# Side-chain changes in a minibinder for a ferredoxin-type protein

The target is a 4Fe-4S ferredoxin-type domain-containing protein from Dependentiae bacterium.

Target sequence: MVMIPRALSNLVDVCNACILSCKRCIEAADECDKSSSSDECESGREFFIEASQQCIKDCELCIKICEEMIIQFNNDKHMSADDLEVLHRGVKTLGECVRICKESLDRCERNVECKTASRAAGAICDDAIKACDEWVELCEKHDSAHSARNL

Starting minibinder: NSEVRKYFIAIAFAVFVIRESRTFTPEEREIAEMDKEERERLARFVAENPEFKEKFDRLLAKKKERGMTLREFVQSPEFREVLIELVRAFRESQ

All structures and shifts in binding described here were computed, and none was measured.

## 1. Glu3Met/Phe16Glu

Glu3Met/Phe16Glu was predicted to diminish binding, so the starting sequence remained the working design. In the binder's first helix, Phe16 had rested against target Arg24 and Glu27, with a backbone hydrogen bond to Arg24. Glu16 kept only the packing on Arg24, and its charge may have suited acidic Glu27 poorly. Met3 lost a marginal contact with target Glu40.

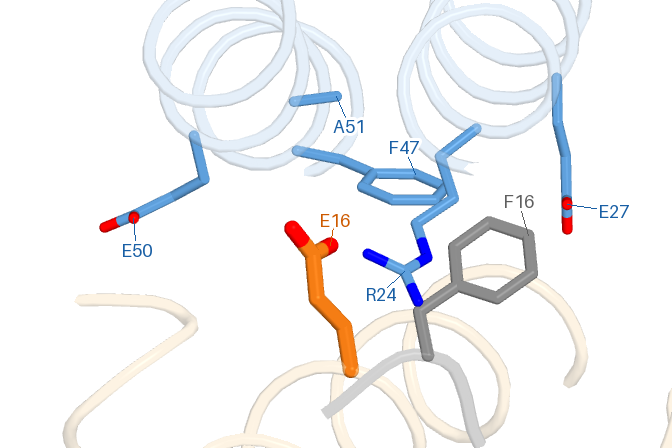
Phe16Glu near target Arg24, Glu27 and Phe47, with the old side chain gray, the new one orange and target residues blue. In every panel, a dashed line is a polar contact in that particular model; the text counts only contacts that most of the models share.

## 2. Arg5Asp/Arg19Ser

Predicted binding was stronger with Arg5Asp/Arg19Ser, which became the working design. Both positions lie in the first helix. Arg19 had made no stable contact, whereas the smaller Ser19 hydrogen-bonded to target Arg24. Asp5 exchanged arginine's salt bridges to target Glu31 and Glu40 for pairing with Lys34, though it sat near the like charge of Glu40. This candidate alone could not show which change helped.

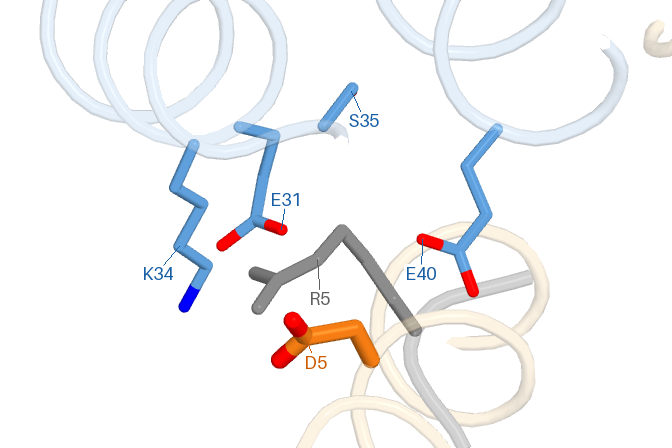
Arg5Asp with target Glu31, Lys34, Ser35 and Glu40.

## 3. Lys64His

Lys64His was predicted to be strongly deleterious and was dropped. From the binder's fourth helix, Lys64 had packed against target Asp39 and formed a salt bridge with it. Histidine is shorter and mostly uncharged, so it probably could not sustain that pairing, although the complex could not be modelled reliably enough to check.

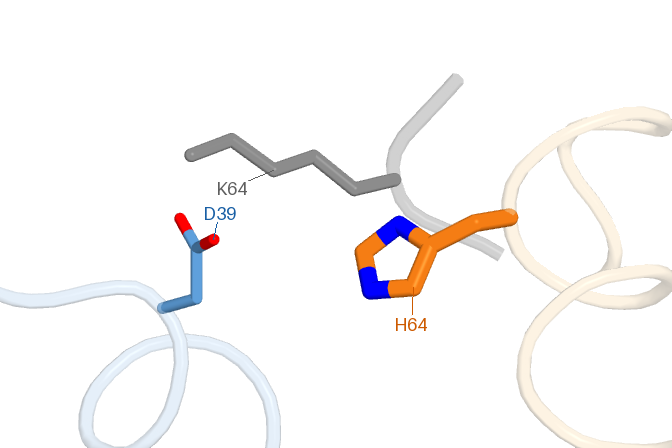
Lys64His beside target Asp39.

## 4. Leu70Lys

With Leu70Lys, predicted affinity was far lower, and the working design stood. Leu70, in the binder's fifth helix, had nestled against target Ser43 and Glu46, with a backbone hydrogen bond to Glu46. No dependable binding arrangement emerged for lysine. Despite the nearby acid, this spot may favor compact nonpolar packing over a flexible, charged side chain.

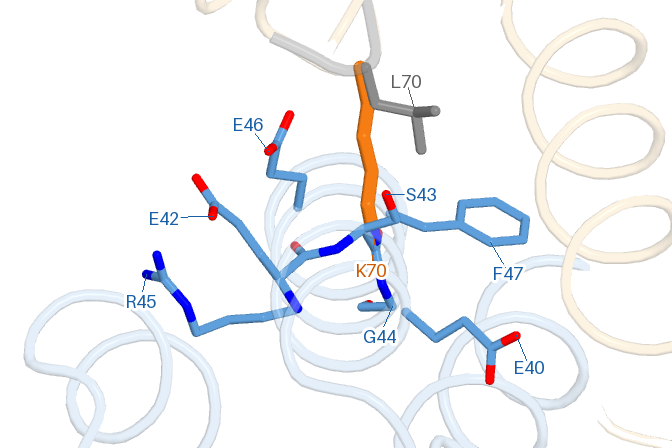
Leu70Lys laid onto the earlier design's pose, near target Ser43, Glu46 and Phe47.

## 5. Ile9Arg/Phe16Met

The pair Ile9Arg/Phe16Met was predicted to be harmful and was not kept. Arg9 preserved isoleucine's packing on target Glu31 and Ser43 and added a salt bridge to Glu31. Met16 touched the same target residues as Phe16 in the working design: Arg24, Phe47, Glu50 and Ala51. Binder Lys36 lost its salt bridge to target Asp30, but the local contacts did not explain the decline.

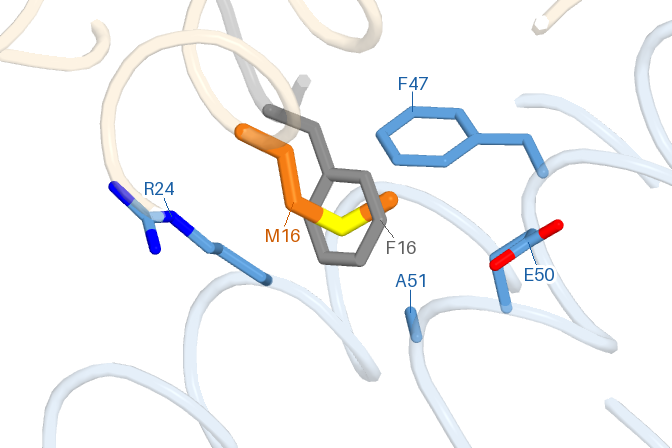
Phe16Met with target Arg24, Phe47, Glu50 and Ala51.

## 6. Asp5Ile/Ile9Lys

Asp5Ile/Ile9Lys was predicted to diminish binding sharply and was discarded. The candidate had no trustworthy pose. Isoleucine could not replace Asp5's salt bridge to target Lys34, and lysine put a charge where Ile9 had packed on target Glu31 and Ser43. Either could have been responsible.

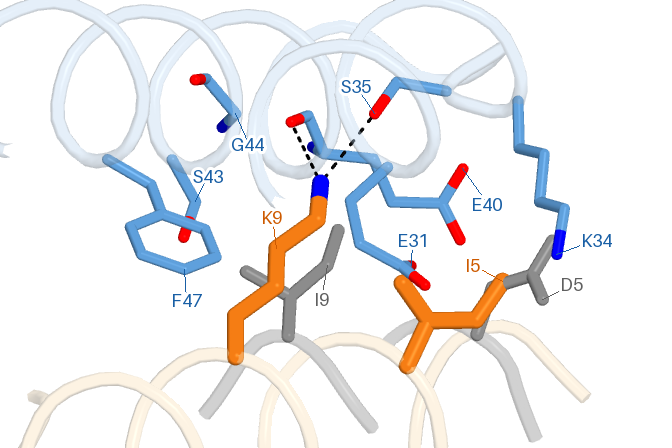
Asp5Ile/Ile9Lys near target Glu31, Lys34, Glu40 and Ser43.

## 7. Asp5Asn/Ala12Ile

Predicted binding was much weaker for Asp5Asn/Ala12Ile, leaving the working design unchanged. Neutral Asn5 lost the salt bridge to target Lys34 and only grazed its neighbors. Further along the helix, Ala12 had lain against target Phe47, and the bulkier Ile12 also reached Glu31. Binder Arg39 lost its pairing with target Glu27, perhaps because the added bulk disturbed the fit.

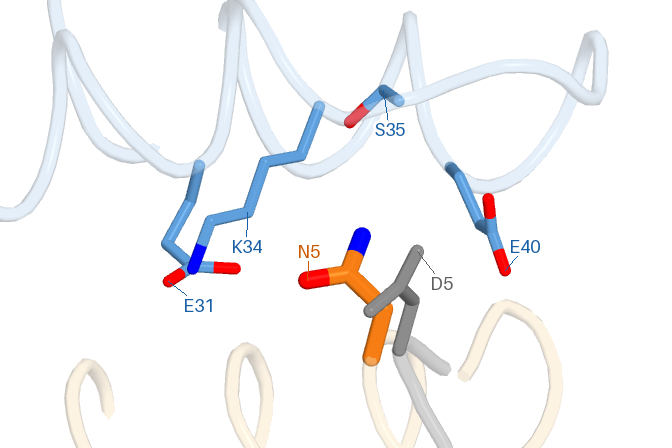
Asp5Asn with target Glu31, Lys34, Ser35 and Glu40.

## 8. Phe13Ile/Phe16Met

Phe13Ile/Phe16Met gave a lower predicted affinity and was set aside. Ile13 kept Phe13's contact with target Phe47 but no longer reached Glu50, while Met16 lost Phe47. Removing both rings from the first helix plausibly thinned the packing over this patch, even though binder Ile9 now touched Phe47.

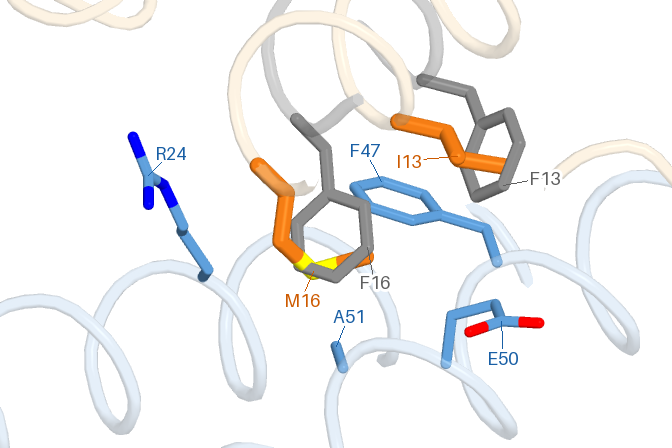
Phe13Ile/Phe16Met with target Arg24, Phe47, Glu50 and Ala51.

## 9. Ala12Lys/Arg71Ala

Together, Ala12Lys/Arg71Ala were predicted to be very harmful, and neither was retained. The binder could not be placed with confidence. Lysine may have been too large for Ala12's spot against target Phe47, while alanine in the fifth helix could not reproduce Arg71's salt bridge to target Glu50.

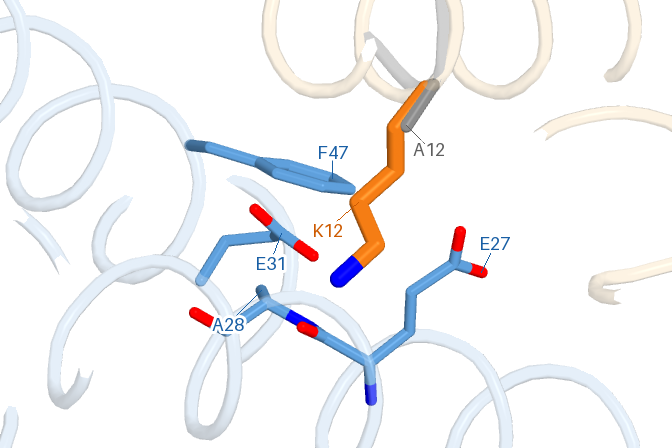
Ala12Lys laid onto the earlier design's pose, near target Glu27, Ala28, Glu31 and Phe47.

## 10. Phe13Leu

Phe13Leu was predicted to diminish binding, so Phe13 stayed. Leucine still touched target Phe47 and Glu50, but binder Phe16 lost its packing on Glu50 and binder Lys64 its packing on target Asp39. Other contacts formed, including a salt bridge from binder Lys63 to target Glu46, so the cause was unclear. A smaller, purely nonpolar side chain may have covered less surface without offering anything in return.

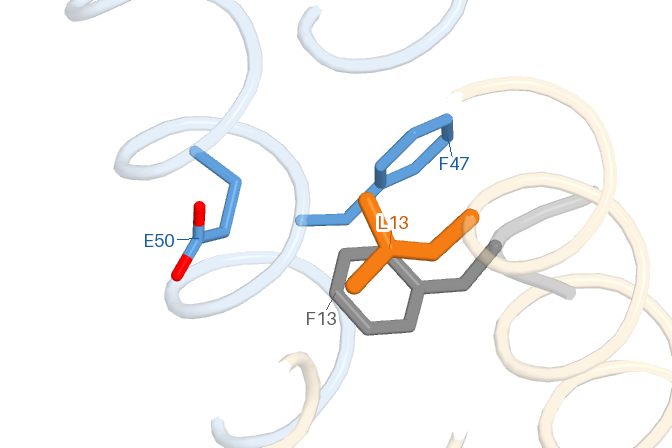
Phe13Leu beside target Phe47 and Glu50.

## 11. Lys6Ile/Ala12Leu

For Lys6Ile/Ala12Leu, predicted affinity was much lower, and the candidate was dropped. No reliable pose was found. Isoleucine removed a positive side chain that had rested on target Glu40, and leucine enlarged the residue facing target Phe47. Every enlargement of Ala12 so far had fared badly, suggesting tight space, but each had come with a second change.

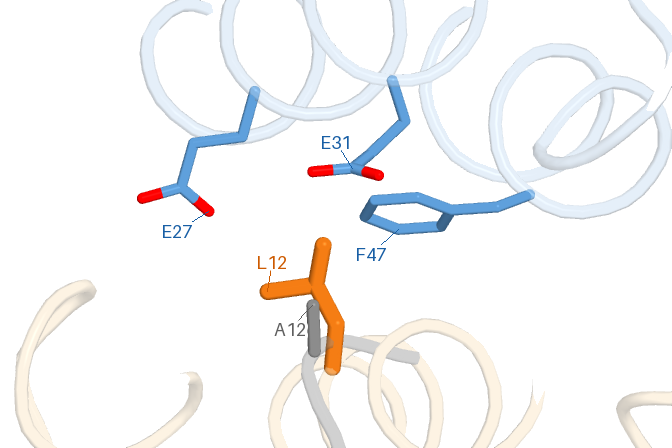
Ala12Leu near target Glu27, Glu31 and Phe47.

## 12. Asp5Leu/Phe16Tyr

Asp5Leu/Phe16Tyr was predicted to be markedly deleterious and was not adopted. Leu5 lay against target Glu31, Lys34, Ser35 and Glu40, a polar patch where it could form no salt bridge. Tyr16 gained a hydrogen bond to the backbone of target Glu50 but lost packing on Phe47 and Ala51. The new bond apparently did not make up for these losses.

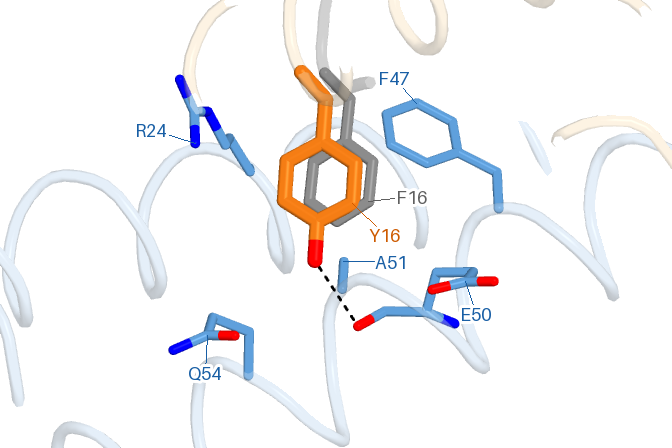
Phe16Tyr with target Arg24, Phe47, Glu50, Ala51 and Gln54.

## 13. Asp5Arg

Asp5Arg was predicted to boost binding and entered the working design. The restored arginine traded aspartate's salt bridge to target Lys34 for pairing with Glu31, and packed along Lys34, Ser35 and Glu40. A long, positive side chain seemed to suit this mostly acidic patch, even though binder Lys36 lost its bridge to target Asp30. Only Arg19Ser now distinguished the design from the start, which pointed to serine as the useful change in candidate 2.

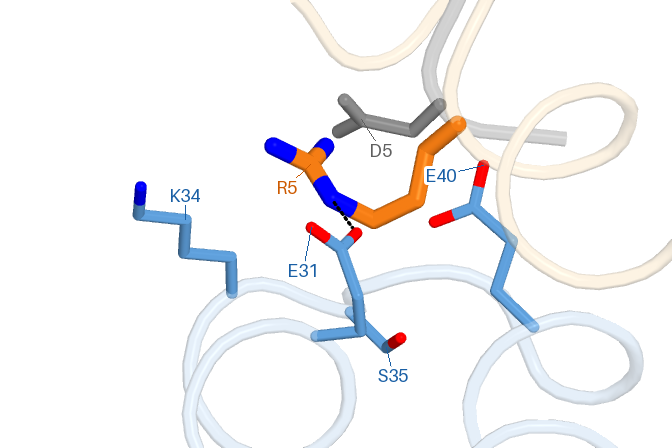
Asp5Arg with target Glu31, Lys34, Ser35 and Glu40.

## 14. Val17Ala

Predicted binding was weaker with Val17Ala, and the working design kept valine. Neither residue at this first-helix position made lasting contact with the target. Binder Arg5 slipped off target Ser35, but the contacts offered no clear explanation.

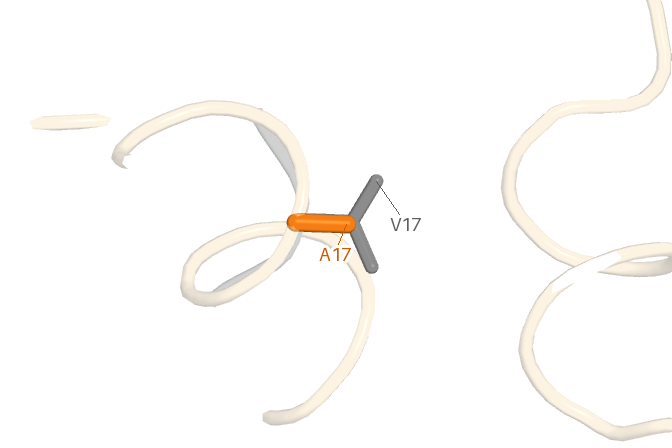
Val17Ala, with no target residue close enough to be drawn.

## 15. Phe13Glu/Val17Ala

Phe13Glu/Val17Ala was predicted to be beneficial and became the working design. Glu13 still packed on target Phe47 and added a salt bridge to Arg24, despite lying near the like charge of Glu50. The binder shifted, bringing its Ile9 onto Phe47 and taking its Phe16 off Phe47 and Glu50. Ala17 still made no stable contact. Since Val17Ala alone had been unfavorable, the gain probably came from glutamate, which offered Arg24 a charge partner that phenylalanine, leucine and isoleucine could not.

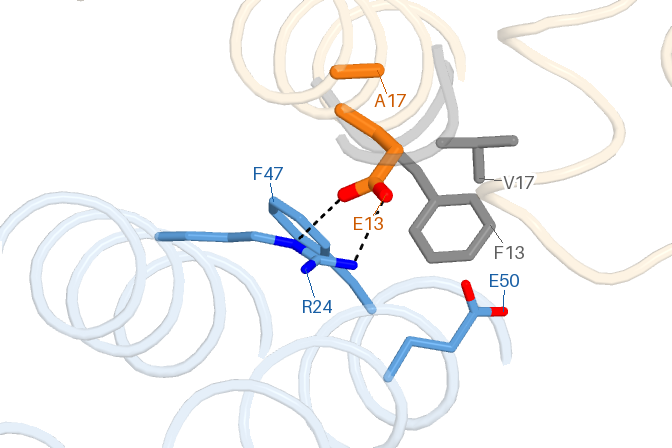
Phe13Glu/Val17Ala with target Arg24, Phe47 and Glu50.

## 16. Ser2Asp/Leu70Met

Ser2Asp/Leu70Met lowered predicted affinity substantially, and both changes were discarded. Near the binder's N-terminus, Ser2 had touched target Glu40 and made a backbone hydrogen bond to it. Asp2 lost that contact, possibly through charge repulsion. Met70 kept the backbone hydrogen bonds to target Glu46 and Glu50 but lost leucine's packing on Glu46 and Phe47.

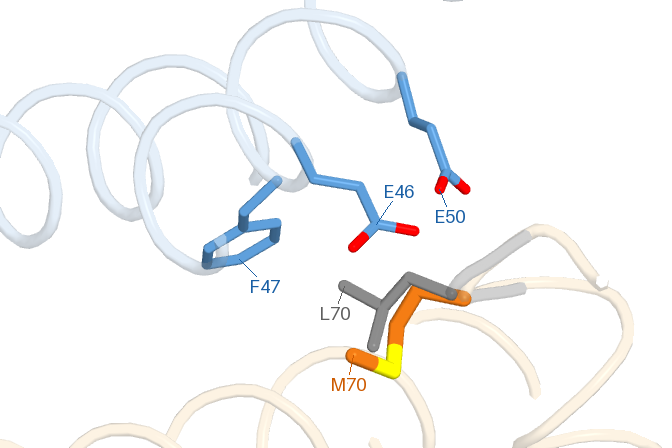
Leu70Met with target Glu46, Phe47 and Glu50.

## 17. Ile11Leu/Leu70Ala

Much weaker binding was predicted for Ile11Leu/Leu70Ala, so the working design was retained. Binder position 11 stayed clear of the target with either residue. Ala70, probably too short to fill leucine's place, lost the packing on target Glu46 and Phe47 and kept only the backbone hydrogen bond to Glu50. The salt bridge from binder Glu13 to target Arg24 also disappeared.

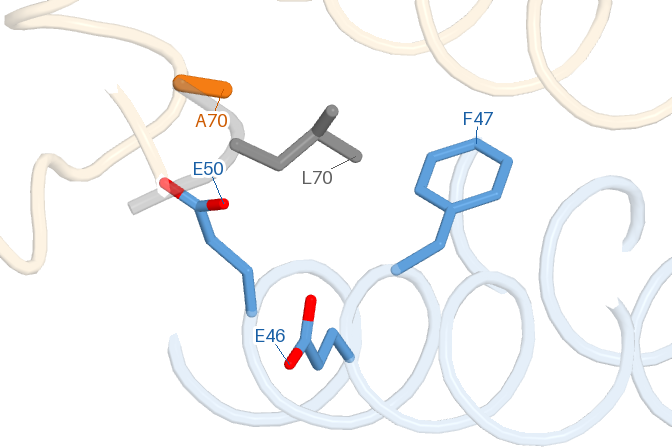
Leu70Ala with target Glu46, Phe47 and Glu50.

## 18. Glu13Lys/Leu70Ser

Glu13Lys/Leu70Ser was predicted to be highly deleterious and was not carried forward. Lys13 still touched target Phe47, but reversing the charge removed the salt bridge to Arg24. Small, polar Ser70 hydrogen-bonded to target Glu50 while giving up leucine's packing on Glu46 and Phe47. Both losses may have contributed.

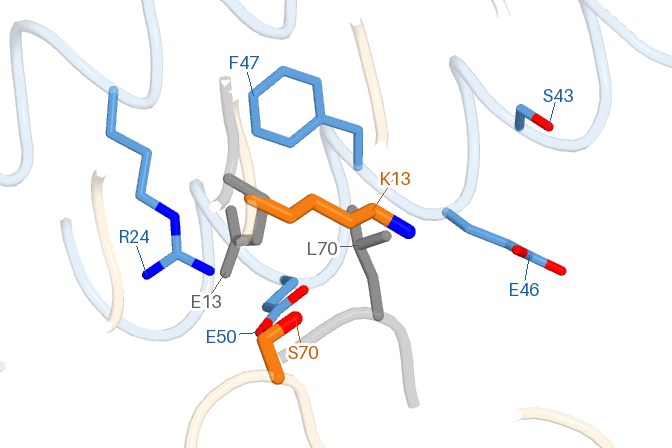
Glu13Lys/Leu70Ser with target Arg24, Ser43, Glu46, Phe47 and Glu50.

## The resulting design

Candidate 15 was the best overall, with a confidently modelled interface and far stronger predicted binding than the start. It carried Phe13Glu/Val17Ala/Arg19Ser, with position 5 returned to arginine.

Final minibinder: NSEVRKYFIAIAEAVFAISESRTFTPEEREIAEMDKEERERLARFVAENPEFKEKFDRLLAKKKERGMTLREFVQSPEFREVLIELVRAFRESQ

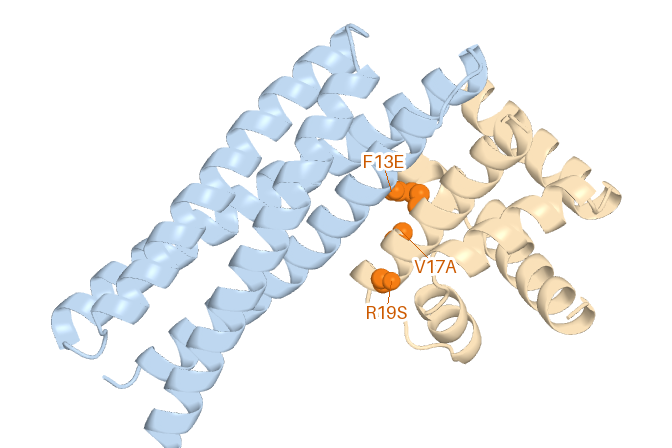
The whole final complex, with the target pale blue, the binder pale orange and side chains that differ from the start as orange spheres.

## What this target wants from a binder

The predictions favored nonpolar packing around target Phe47, surrounded by matched charges. Binder Ile9, Ala12, Glu13 and Leu70 covered that ring, while Phe8 lay on target Glu27 and Glu31, and Phe16 on Leu20, Lys23, Arg24 and Glu27. Leucine's shape appeared important at position 70, where every replacement accompanied a large predicted loss, though only lysine was tried alone.

Target Arg24 favored acidic partners, supplied by binder Glu13 and Glu20. At nearby binder position 19, small serine was preferred to arginine and ended up against target Leu20. The target's acids favored long, basic side chains: binder Arg5 paired with Glu31, Lys36 with Asp30, Arg39 with Glu27 and Lys63 with Glu46. Binder Lys64 was also preferred to histidine, although its bridge to target Asp39 was not seen in the final model.

The predictions argued against shortening or charging Leu70, and against swapping Phe13 for a smaller nonpolar residue. On the less certain evidence of paired changes, they also disfavored enlarging Ala12, replacing Phe16, or placing an acid at position 2, a neutral residue at 5 or a positive charge at 9 or 13.